The target, a nucleotidyltransferase from Pseudomonadota: MRPSVAINLKRAAVRELANRFHTANPRIFGSVLHGTDQDGSDLDVLVDALPGTTLFDLGGLQAELEDLLGVRVDVLTPGDLPPKIRDRVLAEAQPV

The starting design, a 91-residue minibinder: MEKIVRELEKLGFEVRNYSSEPGRSTALLRKPGEKITIRLKFEGGTREVYYAVFKVANYMEINAAPITEDEILERVLEALEKVKREAKAAQ

The binder laid its strands across a mixed target surface: hydrophobic Phe56, polar Gln62, a charged cluster of Asp42, Glu66, Arg72 and Asp74, and accessible backbone at Val75 and from Gly79 to Leu81. All structures and binding effects described here were computed, not measured.

The first mutant changed binder Glu21 to Pro. The glutamate rested on target Pro83 and formed a salt bridge with Arg86. This came out far behind the start in the prediction, with no reliable binding pose. Proline removes both the charge and a backbone NH, so it may have cost the salt bridge and distorted the strand.

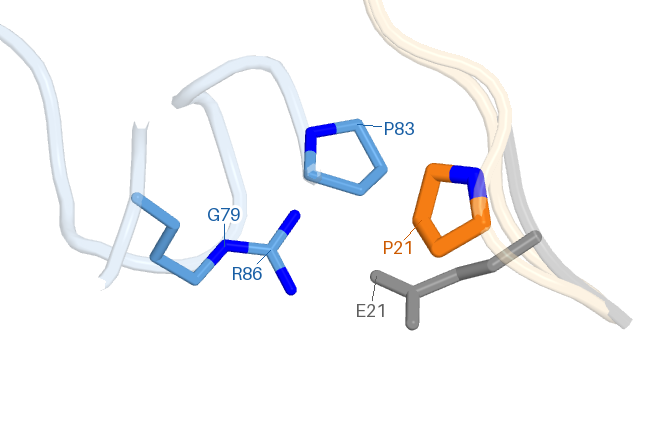
Binder Glu21 to Pro, with the old side chain gray, the new one orange, and target Gly79, Pro83 and Arg86 blue. Each close-up shows one of several predicted models, with close polar atoms joined by dashes; a bond that most other predictions lack is treated as absent in the text.

Next came Leu28 to Ile with Arg39 to Lys. Binder Leu28 lay against target Asp74, while Arg39 touched target Leu58 and hydrogen-bonded to Gln62 and the Val75 backbone. The prediction put the pair far behind. No dependable complex emerged to explain why such conservative substitutions hurt, or which mattered.

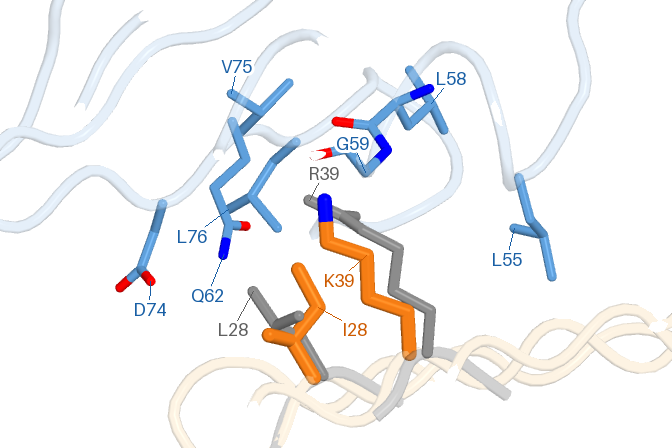
Leu28 to Ile and Arg39 to Lys, overlaid on the earlier pose near target Gln62, Asp74 and Val75.

Arg16 to Lys was paired with Glu21 to Asp. Binder Arg16 had salt bridges to target Asp42 and Asp74, and Glu21 to target Arg86. This mutant also fell far behind the start, and its placement was uncertain. Both charges were preserved, so shorter reach at either position is a possible cause.

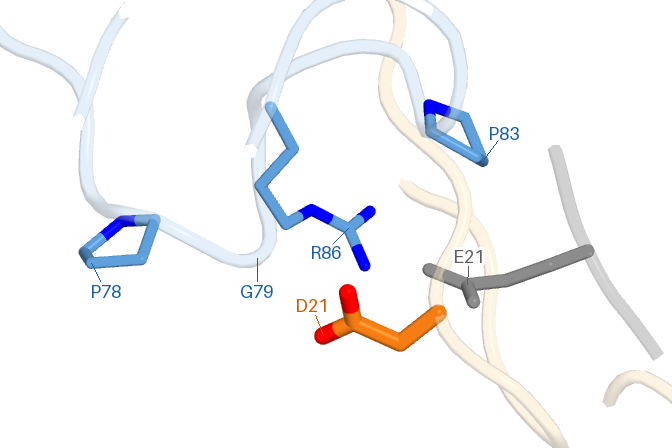
Glu21 to Asp, overlaid on the earlier pose near target Pro83 and Arg86.

Pro32 to Glu altered a binder loop residue that had no lasting contact with the target. It came out far behind, without a credible pose. Contacts don't explain this, though proline's rigidity may have helped shape the loop.

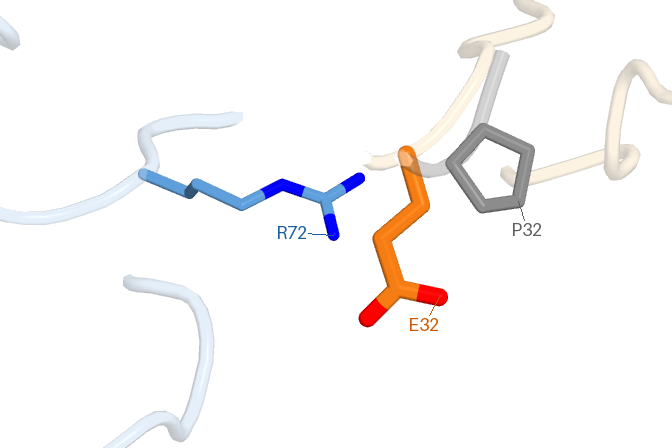
Pro32 to Glu, overlaid on the earlier pose near target Arg72.

Another mutant combined Arg24 to Tyr and Leu28 to Tyr. The arginine hydrogen-bonded to the backbone of target Gly79, and the leucine sat against target Asp74. Predicted binding dropped far behind the start, and the binder found no settled position. One or both rings may have been too bulky for this face of the second strand.

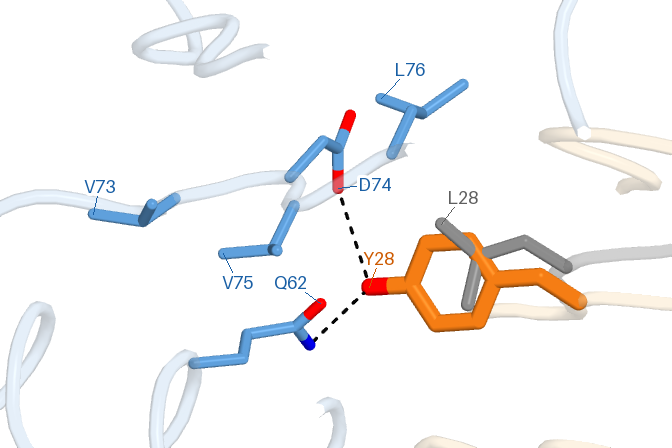
Leu28 to Tyr, with target Gln62, Asp74 and Leu76.

Arg39 to Leu, on its own, replaced the binder's link to target Gln62 and the Val75 backbone. It landed far behind in the prediction, with no convincing pose. A leucine side chain cannot donate hydrogen bonds, which suggests this position needed a long residue with a polar tip.

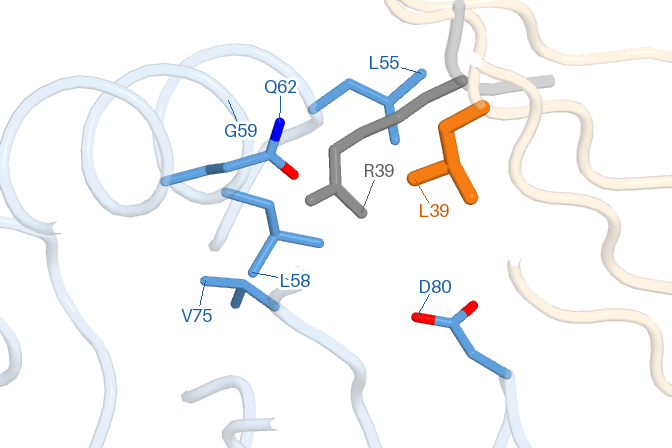
Arg39 to Leu, overlaid on the earlier pose near target Leu58, Gln62 and Val75.

Thr26 to Lys came with Arg39 to Ile. The threonine hydrogen-bonded to target Asp80, and the arginine to target Gln62 and Val75. The start stayed far ahead of this mutant, which could not be placed reliably. Lysine might seem a good partner for aspartate, but it could be too long where threonine already reached, and isoleucine lacks arginine's donors.

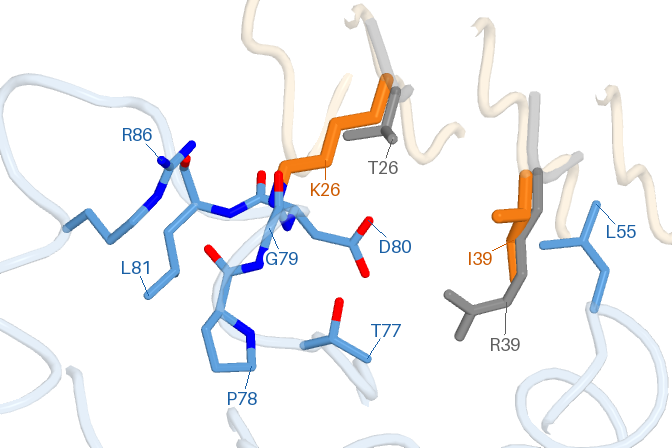
Thr26 to Lys and Arg39 to Ile, overlaid on the earlier pose near target Leu55 and Asp80.

Glu21 to Lys and Arg39 to Pro replaced the binder's partners for target Arg86 and for target Gln62 and Val75, respectively. The result was far behind, with no trustworthy pose. A positive charge facing Arg86 or a proline within a strand could each account for that.

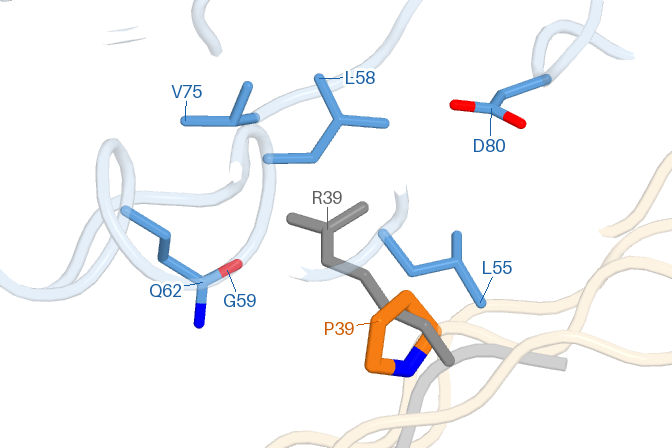
Arg39 to Pro, overlaid on the earlier pose near target Gln62 and Val75.

Ala52 to Lys changed a residue on the binder's fourth strand that made no consistent target contact. This mutant came out far ahead in the prediction and became the best design so far. The lysine lay against target Ala63. Elsewhere, binder Glu48 gained packing and a backbone hydrogen bond with target Leu55, and binder Tyr50 met target Phe56, while binder Thr37 lost its hydrogen bond to target Gln62. The longer side chain probably spanned a gap and helped the strand settle against the target's helix.

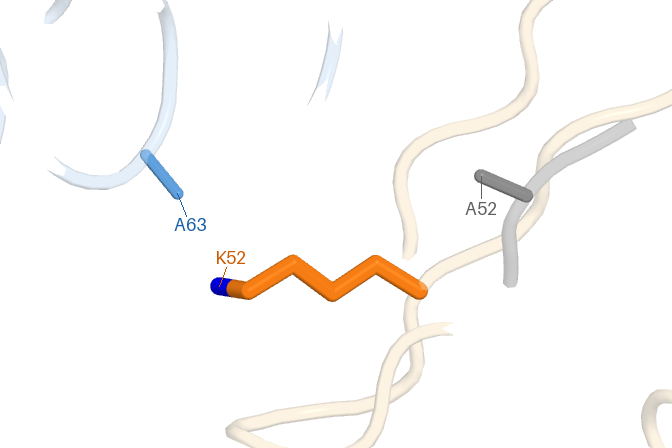
Ala52 to Lys beside target Ala63, with the old binder overlaid on the new pose.

With Lys52 carried forward, Asn17 to Val was combined with Arg39 to Thr. The asparagine touched target Leu76 and hydrogen-bonded to the Asp80 backbone, while the arginine still held target Gln62 and Val75. The pair finished far behind the best design so far and lacked a clear pose. Valine has no polar group, and threonine was probably too short to stand in for arginine.

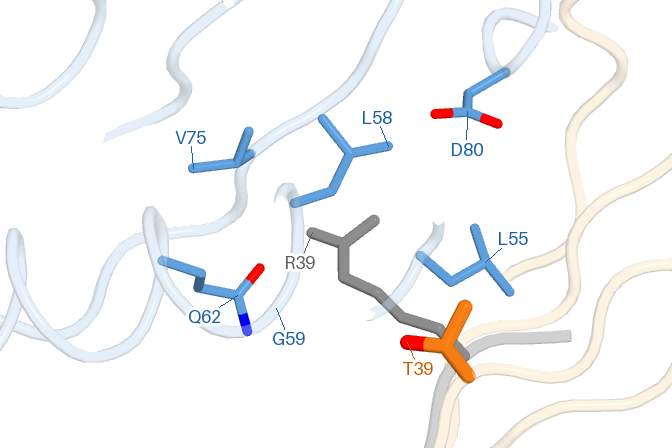
Arg39 to Thr, overlaid on the earlier pose near target Gln62 and Val75.

Arg16 to Asn and Arg39 to Val replaced the residues bonded to target Asp42 and Asp74 and to target Gln62 and Val75. In the prediction this came out far behind, its binding mode unresolved. Losing the donor at binder position 39 may have been enough, although asparagine's part cannot be separated.

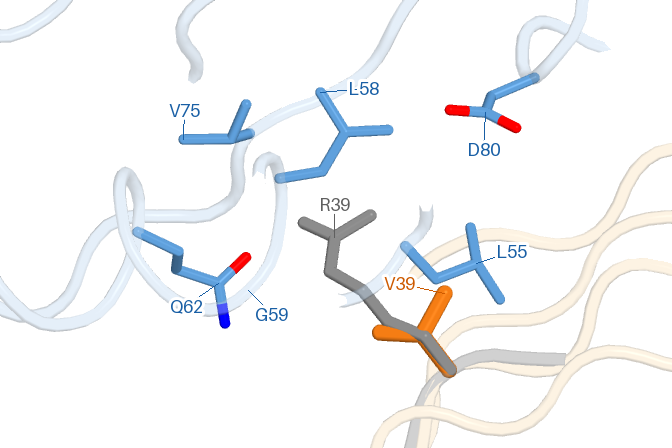
Arg39 to Val, overlaid on the earlier pose near target Gln62 and Val75.

Arg16 to Glu with Lys52 to Glu reversed the charges facing the target's Asp42 and Asp74 and its Ala63. The best design so far remained far ahead, and the mutant had no dependable pose. Repulsion from this largely acidic stretch of the target is plausible for either glutamate.

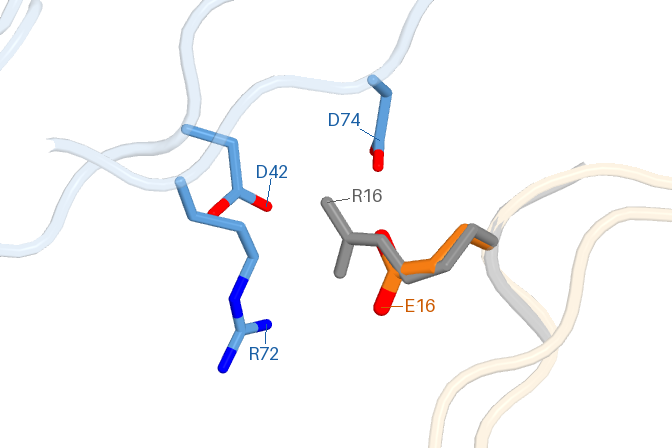
Arg16 to Glu, overlaid on the earlier pose near target Asp42, Arg72 and Asp74.

Glu14 to Ser and Arg16 to Ser both fell on the binder's first strand. The glutamate only grazed target Arg72, whereas the arginine paired with target Asp42 and Asp74. The prediction came out about level, and the mutant was not kept. Ser14 had no persistent contact, and Ser16 just brushed target Asp74. Those salt bridges were apparently dispensable, perhaps because nearby target Arg72 offset their benefit.

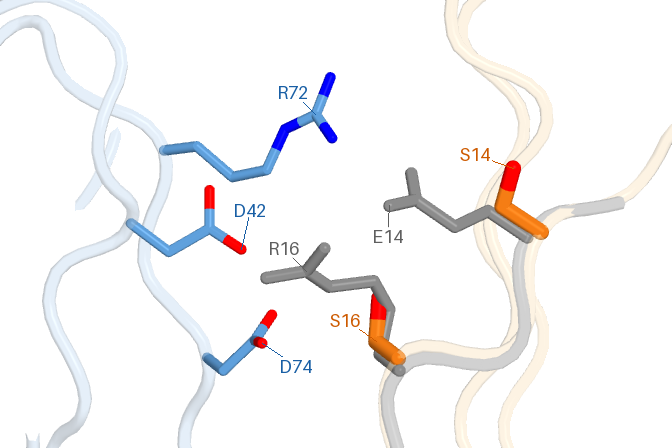
Glu14 to Ser and Arg16 to Ser, with target Asp42, Arg72 and Asp74.

Glu21 to Tyr was tried with Lys52 to Leu. The glutamate contacted target Pro83 and Arg86, and the lysine target Ala63. This mutant ended up far behind, with no well-defined complex. The missing acid opposite Arg86, the shorter branched residue at binder position 52, or both could be responsible.

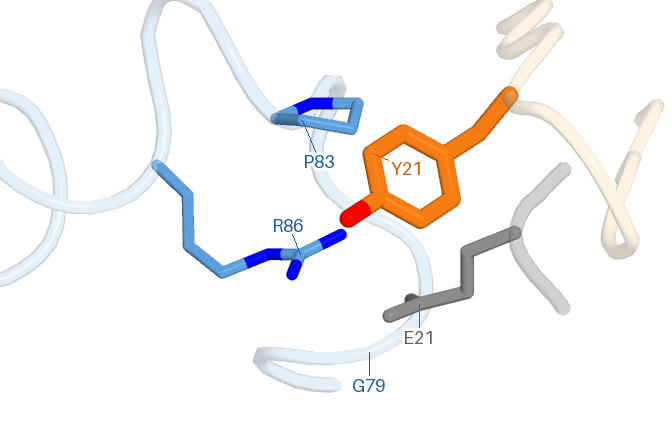
Glu21 to Tyr, with target Gly79, Pro83 and Arg86.

Arg24 to Ile replaced a side chain that leaned on target Gly79 and hydrogen-bonded to its backbone. It came out roughly even with the best design so far and was not carried forward. Isoleucine made no regular contact, so the arginine's interaction probably contributed little.

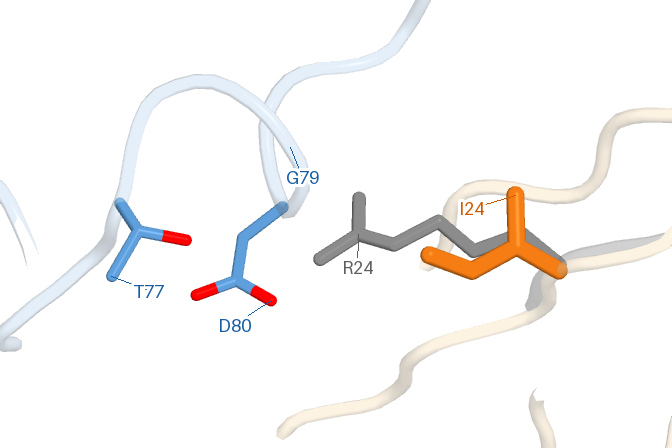
Arg24 to Ile, with target Thr77, Gly79 and Asp80.

Arg39 to Lys was then paired with Phe54 to Arg. The arginine bonded to target Gln62 and Val75, while the phenylalanine, in a binder loop, by now had no stable target contact. The prediction put this mutant ahead, making it the best design so far. Lys39 kept the hydrogen bonds and touched target Gly59, and Arg54 made no lasting contact. Binder Thr26 gained packing against target Asp80, while binder Arg16 lost its packing against target Asp74. Lysine seemed to supply the necessary reach and donor, though neither substitution can take sole credit. Its earlier poor showing may have reflected the accompanying Ile28 or the absence of Lys52.

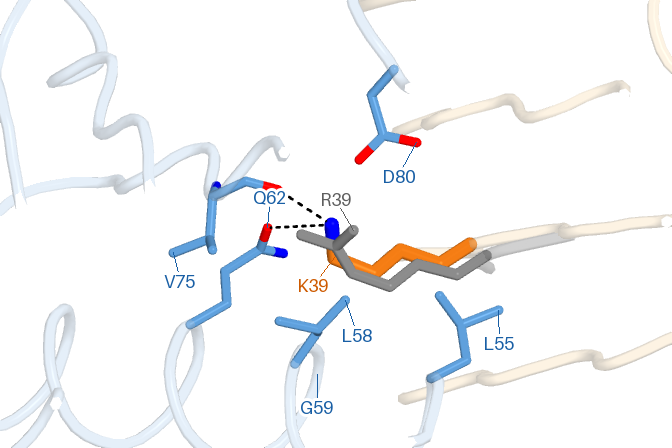
Arg39 to Lys, with target Gly59, Gln62 and Val75.

On that background came Arg16 to Ser and Lys52 to Arg. The old residues formed salt bridges with target Asp42 and Asp74 and rested on target Ala63, respectively. This pair came out ahead in the prediction and was kept. Ser16 hydrogen-bonded to target Arg72, and Arg52 stayed against Ala63. Removing a positive charge near Arg72 may have helped, as might the larger side chain at position 52, but the effects were not isolated.

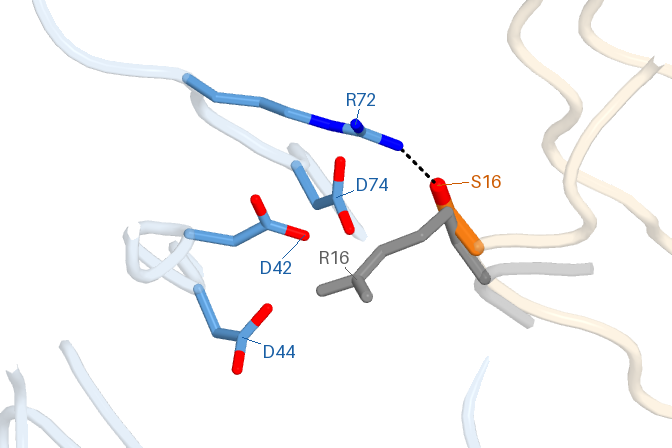
Arg16 to Ser, with target Asp42, Arg72 and Asp74.

That mutant was the best overall, far ahead of the start and with a confidently predicted interface. It carried Arg16 to Ser, Arg39 to Lys, Ala52 to Arg and Phe54 to Arg.

Its sequence: MEKIVRELEKLGFEVSNYSSEPGRSTALLRKPGEKITIKLKFEGGTREVYYRVRKVANYMEINAAPITEDEILERVLEALEKVKREAKAAQ

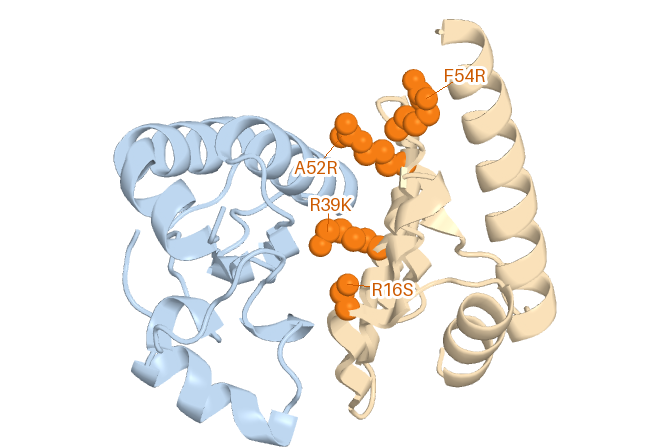
The whole final complex, with the target pale blue, the binder pale orange and the side chains that differ from the start as orange spheres.

For this target, the predictions favored a long, positive hydrogen-bond donor at binder position 39, reaching target Gln62 and the Val75 backbone. They also favored Lys or Arg at position 52 against target Ala63, with binder Glu48, Tyr50 and Tyr59 covering the target's Leu55 and Phe56 patch. The best design retained binder Asn17, Ser19 and Thr26 around target Asp80, Glu21 opposite target Arg86, and Leu28 and Arg30 at target Asp74, though of these only Glu21 was changed alone. The arginines at binder positions 16 and 24 were replaceable.

The predictions disfavored leucine at 39, proline at 21 and glutamate in place of the loop's Pro32. On the weaker evidence of paired substitutions, they also went against other short or nonpolar residues at 39, other replacements for Glu21, changes to Leu28, and acidic residues at 16 and 52 together.